Designing a minibinder against a Clostridium GIY-YIG protein

The target is a GIY-YIG catalytic domain-containing protein from Clostridium. Its site is largely helical, with aromatic side chains flanked by charged and polar ones.

Target sequence: MKIISGIYKIEDFKTGNVYVGSADQDNGIKKRWSNHLTHLRNGEHYYKELQEPYKIDKNRIKWEILEECGDDELQERENYWIYYCSLVDGWTVINKQKNAVRKSKVKDKSKMIKAQTGENNGHCTKLTKENVFQILNMVKKGIDREKIAAKFDIYPSYISRFGKDRWVKAYKEWKEKEIVTSANVQPH

Starting 68-residue minibinder: MVFTPQEERKVRYAERMARGMYRDGISREQIRDFMEYAFANSFPNGSPEQRAEFERRAEAVLDELFGQ

Computed backbone of the complex, before any changes:
Amino acid sequence: MKIISGIYKIEDFKTGNVYVGSADQDNGIKKRWSNHLTHLRNGEHYYKELQEPYKIDKNRIKWEILEECGDDELQERENYWIYYCSLVDGWTVINKQKNAVRKSKVKDKSKMIKAQTGENNGHCTKLTKENVFQILNMVKKGIDREKIAAKFDIYPSYISRFGKDRWVKAYKEWKEKEIVTSANVQPH
Amino acid sequence: MVFTPQEERKVRYAERMARGMYRDGISREQIRDFMEYAFANSFPNGSPEQRAEFERRAEAVLDELFGQ
Repeated sequence: MKIISGIYKIEDFKTGNVYVGSADQDNGIKKRWSNHLTHLRNGEHYYKELQEPYKIDKNRIKWEILEECGDDELQERENYWIYYCSLVDGWTVINKQKNAVRKSKVKDKSKMIKAQTGENNGHCTKLTKENVFQILNMVKKGIDREKIAAKFDIYPSYISRFGKDRWVKAYKEWKEKEIVTSANVQPH
Repeated sequence: MVFTPQEERKVRYAERMARGMYRDGISREQIRDFMEYAFANSFPNGSPEQRAEFERRAEAVLDELFGQ
């Protein structure tokens, strides 16, 4: 039986709240996950952002190994992954330990706290579901992605993520509507 | 040699993370901020020469990814 040391995340798929954790060789990721799960089952998990969703629907909580690495690399790699996850649209890193490096140039704890509570994400793109539908329609019409990106204040490469690992539900809804519209086009 | 083989592995790891960030649609400016952080995280006692070389390689990666 292999013990895996490394970095993992625990995510509530409905909110995008993400906890980044690590495990050494003595404990392993699976043991750390077992401990997390025990706390969730008992209603005593330290992170409300995981505990409350678990109470509602345990299937919202997803577990992923981010990287296998040695014990001597754990802190460095955990810091890298916290920073990375903090930049991903739709994710909010919930780790209560201050990661000054994620905010190396920013001293404004109020913005970070608001982001953790879901009050304000004012420095990131603020797309709505309707915006995503508009973008997808514009792409289908052949409008230049750079022009679309400028209109919505996003990067052109972000549009490529729709339906892959961003806005997956919205993309499926849009595609279902597109199928119906395409079926009605022939009468023109 | 500005970086030992062990240190070179850390530089390549940061570069790999930056490429992943590019694939995830993270902006050039945010990736540059990440690379600045990466040096502080992986080289807390890094020399000025190491910082300069790391920054040069970071810009080279960004130029490659963003079309310079």

Two binder helices lie against the target's Tyr80, Trp81, Tyr83, Tyr84 and Leu87, and every substitution is made in the binder. All structures and binding effects described here are computed, not measured.

We begin with phenylalanine in place of Asn41, on helix 2, and predicted affinity rises above the starting design's. Hydrogen bonds to the target's Asn79 and Glu76 backbone give way to packing against both residues. The binder also shifts, pairing its Lys10 with target Glu76 and its Tyr37 with target Tyr80, which may contribute. This becomes the working design.

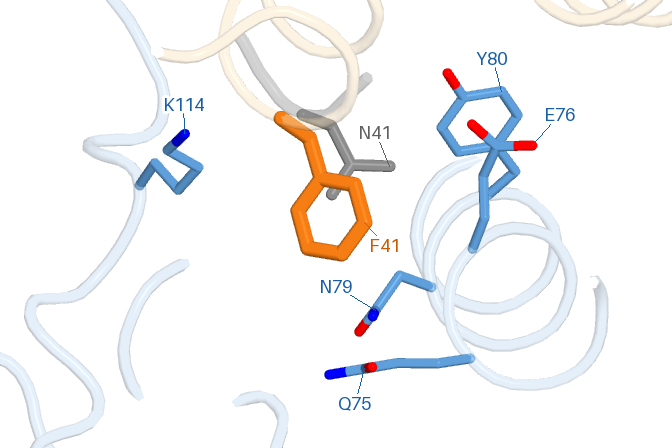
Phenylalanine (orange) in place of Asn41 (gray), with target Glu76, Asn79 and Tyr80 (blue). Only one of the repeated predictions is pictured each time, with dashes for its possible hydrogen bonds; the discussion ignores those that don't recur across predictions.

Should the binder carry glutamate in place of Arg16, glycine for Asp33, tyrosine for Phe34 and aspartate for Ala40, its affinity is expected to fall sharply. No reliable bound structure emerges. Glycine may loosen helix 2, or the added hydroxyl may crowd target Tyr80 and Tyr83.

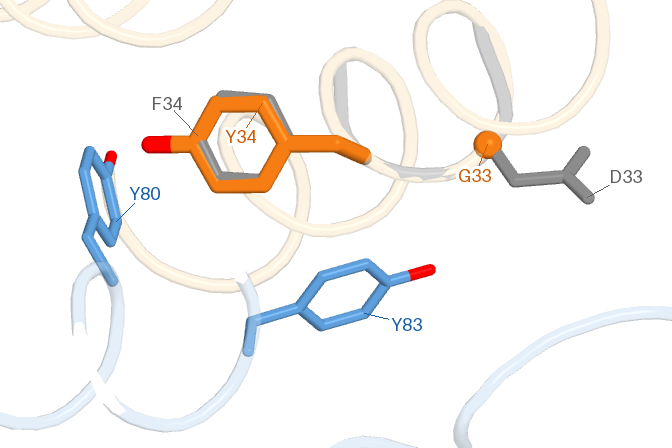
Tyrosine for Phe34 and glycine for Asp33, by target Tyr80 and Tyr83.

With tryptophan in place of Tyr13 and asparagine for Tyr37, predicted binding ranks far below the working design's. Tyr13, on helix 1, hydrogen-bonds to target Glu67 and rests against Arg77 and Tyr80. The variant's placement is uncertain, but tryptophan lacks that hydroxyl, and asparagine offers target Tyr80 and Tyr83 no ring.

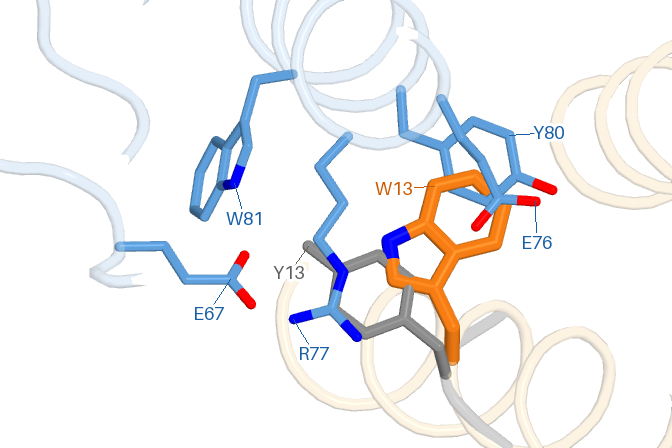
Tryptophan for Tyr13, by target Glu67, Arg77 and Tyr80.

If glutamate goes in place of Asp33 and alanine in place of Ser42, the working design is predicted to be much the better binder. Asp33 only grazes target Tyr83, whereas Ser42 hydrogen-bonds to target Glu76 and Tyr80. The lost hydroxyl is the likelier cause, though no dependable structure confirms it.

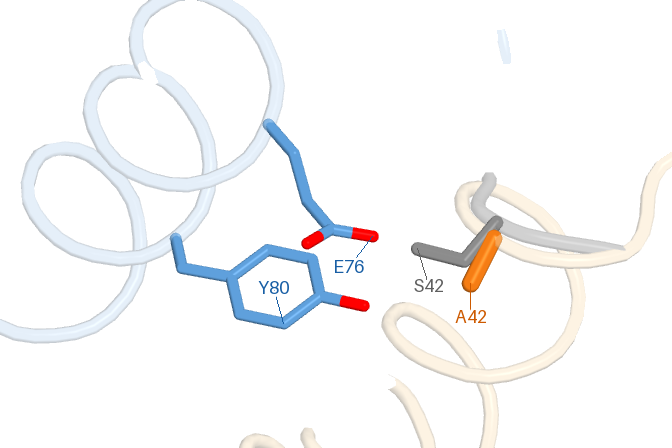
Alanine for Ser42, by target Glu76 and Tyr80.

The next step puts glutamine in place of Tyr13, and computed affinity sinks far below the working design's. Glutamine still hydrogen-bonds to target Glu67 and touches Arg77, but the binder moves and this position loses its packing against Glu67 and Tyr80. A hydrogen bond alone is apparently insufficient.

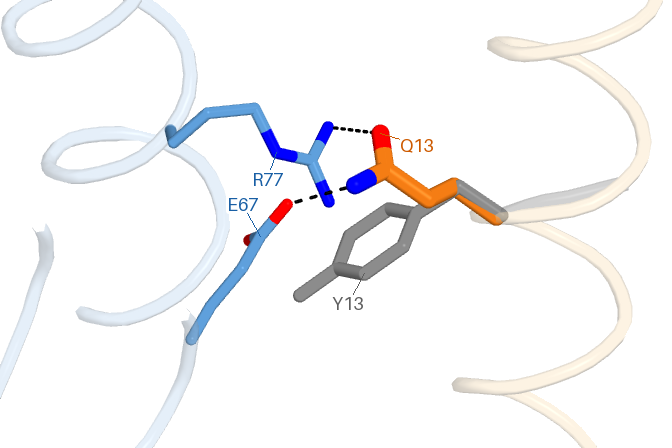
Glutamine for Tyr13, by target Glu67 and Arg77.

Should the binder carry serine in place of Tyr13, its predicted affinity drops steeply. No clear binding position is found. Serine keeps a hydroxyl, but is probably too short to reach target Glu67 or cover Tyr80.

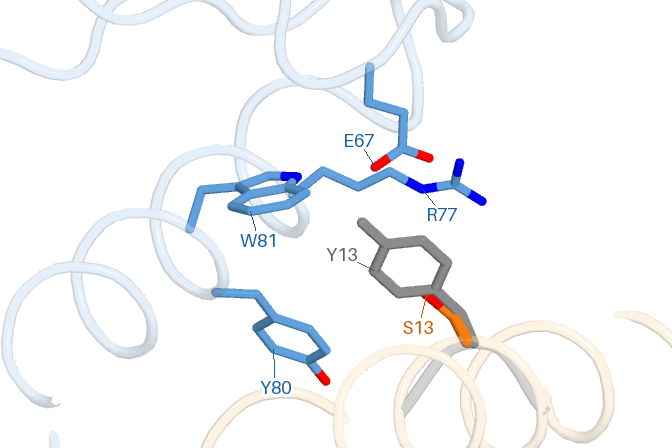
Serine for Tyr13, by target Glu67, Arg77 and Tyr80.

With glutamine in place of Arg16, leucine for Met21, serine for Asp33 and isoleucine for Ala40, the binder ranks far lower in modelled binding. Removing a positive charge near target Arg77 should ease repulsion, but branched leucine may fit target Tyr84 and Leu87 less well than flexible methionine. Without a trustworthy structure, the cause stays open.

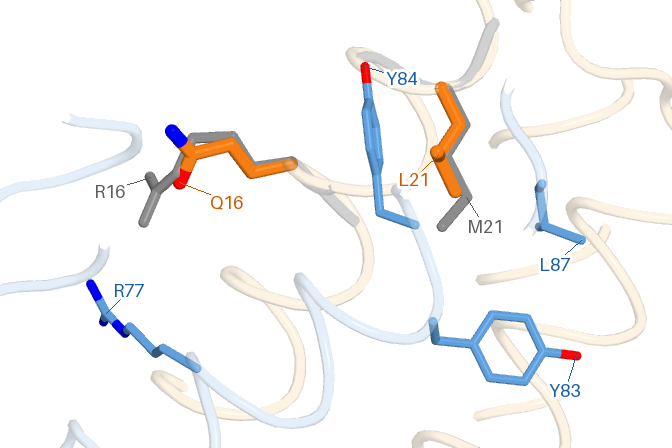
Leucine for Met21 and glutamine for Arg16, by target Arg77, Tyr84 and Leu87.

If phenylalanine goes in place of Tyr13, with alanine for Met17, threonine for Asp24 and methionine for Phe34, the working design is expected to bind far better. The complex is unresolved. Phenylalanine cannot hydrogen-bond to target Glu67, and alanine probably leaves a gap where Met17 meets target Tyr80, Trp81 and Tyr84.

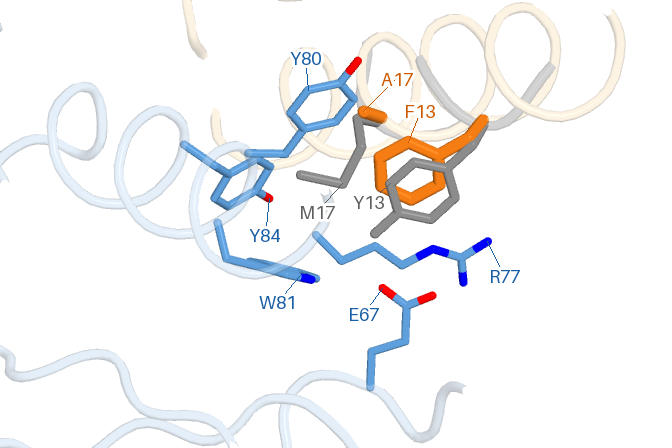
Phenylalanine for Tyr13 and alanine for Met17, by target Glu67, Tyr80 and Trp81.

The variant with leucine in place of Lys10 has a predicted affinity far beneath the working design's. A salt bridge from helix 1 to target Glu76 dwindles to a glancing contact, and the binder shifts. Charge pairing seems to matter in this arrangement.

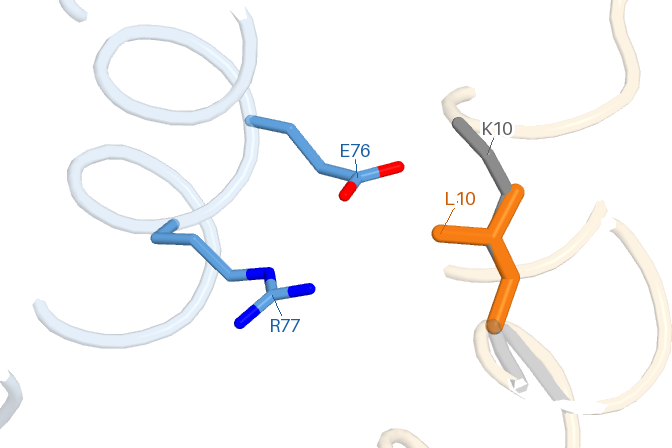
Leucine for Lys10, by target Glu76 and Arg77.

Should the binder carry valine in place of Met21, asparagine for Asp24 and tyrosine for both Phe34 and Phe41, its computed affinity falls heavily. It cannot be placed reliably. Valine may fall short of target Tyr84 and Leu87, and the new hydroxyls may be costly to bury.

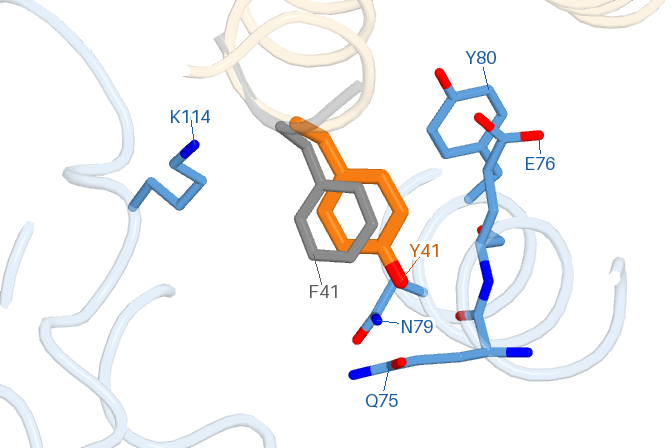
Tyrosine for Phe41, by target Glu76, Asn79 and Tyr80.

With phenylalanine in place of Met17 and asparagine for Asp33, predicted binding ranks above the working design's. Phe17 meets the same target rings as methionine, Tyr80, Trp81 and Tyr84, plausibly with a broader, stiffer surface. Asn33 only brushes target Tyr83 and Lys105, though its share cannot be separated. The binder resettles, giving up the Lys10 salt bridge, Met21's contact with target Leu87 and Ala38's backbone hydrogen bond to target Tyr80. Both substitutions carry forward.

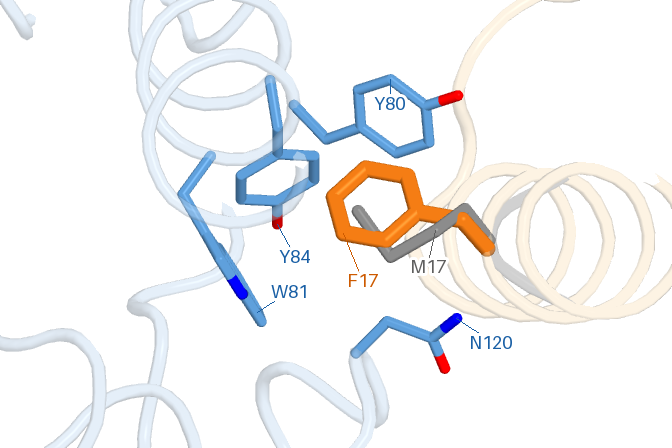
Phenylalanine for Met17, by target Tyr80, Trp81 and Tyr84.

If leucine goes in place of Phe17, with tyrosine for Arg23, isoleucine for Phe34 and phenylalanine for Tyr37, the working design keeps a wide lead in predicted binding. Two rings that lay against target Tyr80 disappear, as does the Tyr37 hydroxyl, which by now hydrogen-bonds to target Asn79. Arg23's backbone hydrogen bond with target Tyr158 might also suffer, but the new geometry is uncertain.

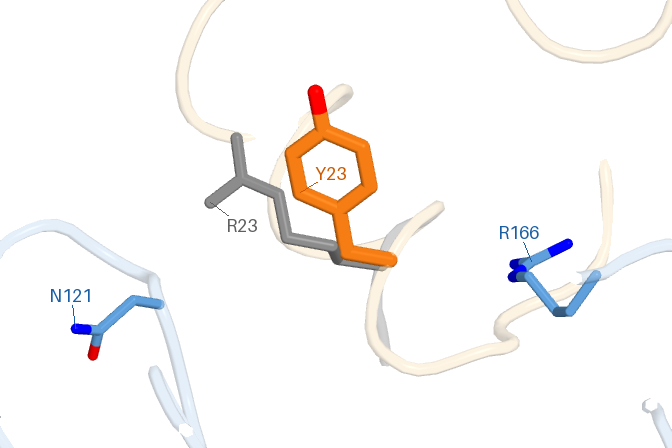
Tyrosine for Arg23, by target Asn121 and Arg166.

The next step puts glutamine in place of Met1, serine for Gly20, glutamate for Asp24 and asparagine for Phe41, and computed affinity rises above the working design's. Position 1 still makes no steady contact. Ser20 grazes target Tyr84 and may steady helix 1, while Glu24 keeps aspartate's packing on Tyr84 but loses its hydrogen bond and other contacts. Asn41 recovers its original hydrogen bonds, and a shift brings binder Ala14 onto target Tyr80 and binder Met21 back onto target Leu87. No single substitution can be credited, and all four are kept.

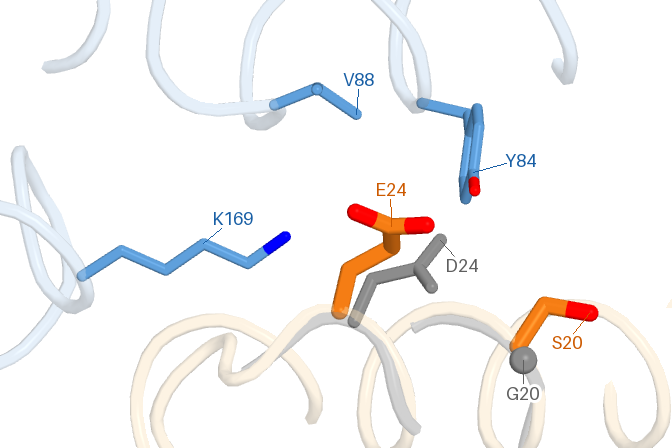
Glutamate for Asp24 and serine for Gly20, by target Tyr84 and Val88.

Should the binder carry phenylalanine in place of Tyr13, methionine for Phe17, glycine for Ser20 and aspartate for Ala40, its affinity is expected to drop markedly. Phe13 still lies against target Glu67 and Tyr80 but makes no hydrogen bond, a plausible cost. Met17 keeps the same partners, while positions 20 and 40 lose faint contacts. As the binder moves, its Glu24 and Asn41 leave target Tyr84 and Tyr80, respectively.

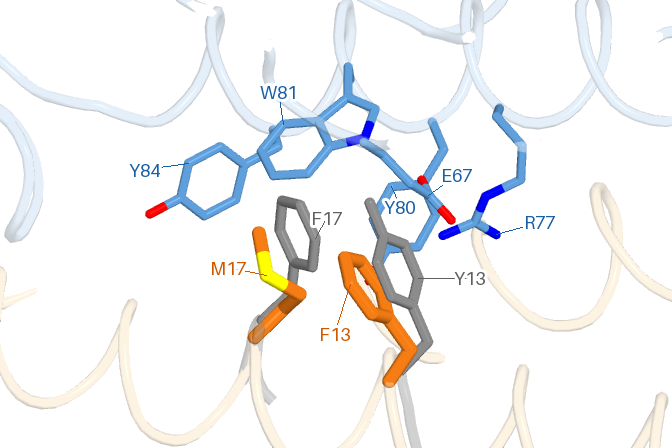
Phenylalanine for Tyr13 and methionine for Phe17, by target Glu67, Tyr80 and Trp81.

With histidine in place of Lys10, leucine for Tyr13, arginine for Glu24 and serine for Asn33, modelled binding ranks far below the working design's. No convincing complex forms. Leucine lacks both the ring and the hydroxyl that address target Glu67, and arginine may disturb the contact with target Tyr84.

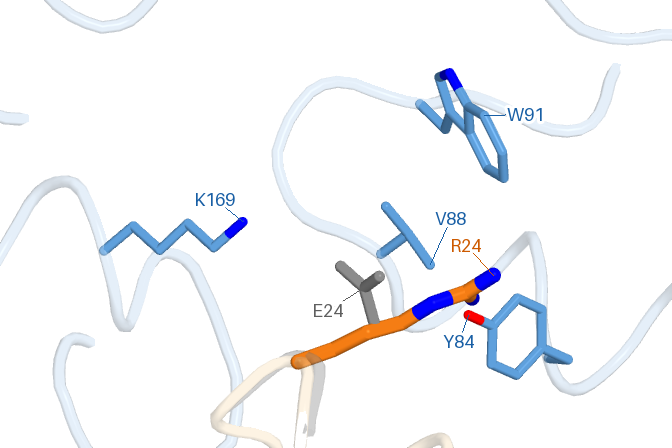
Arginine for Glu24, by target Tyr84, Val88 and Lys169.

The best design overall carries Gln1, Phe17, Ser20, Glu24 and Asn33, with Asn41 restored. It is predicted to bind far better than the start, through a confidently modelled interface.

Final sequence: QVFTPQEERKVRYAERFARSMYREGISREQIRNFMEYAFANSFPNGSPEQRAEFERRAEAVLDELFGQ

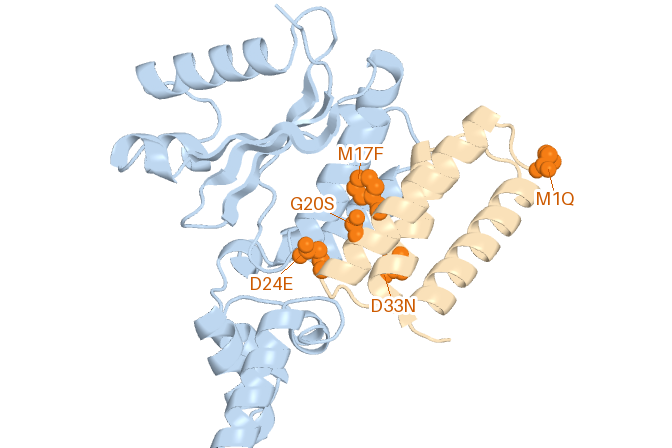
The final complex, with the target pale blue, the binder pale orange and side chains that differ from the start as orange spheres.

The predictions favor a binder that covers the target's aromatic patch and hydrogen-bonds around its rim. Keep tyrosine at position 13, with its ring against target Arg77 and Tyr80 and its hydroxyl on Glu67, since every variant replacing it fares far worse. The favored core has Phe17 against target Tyr80, Trp81 and Tyr84, Met21 against target Tyr84 and Leu87, and Phe34 and Tyr37 around target Tyr83, though this evidence comes from combined substitutions.

Near target Glu76, the predictions favor keeping binder Ser42 and Lys10, while position 41 accepts asparagine or phenylalanine depending on the rest of the design. They argue against shrinking the core side chains, removing hydroxyls that make hydrogen bonds, or trading a salt bridge for a hydrophobic side chain.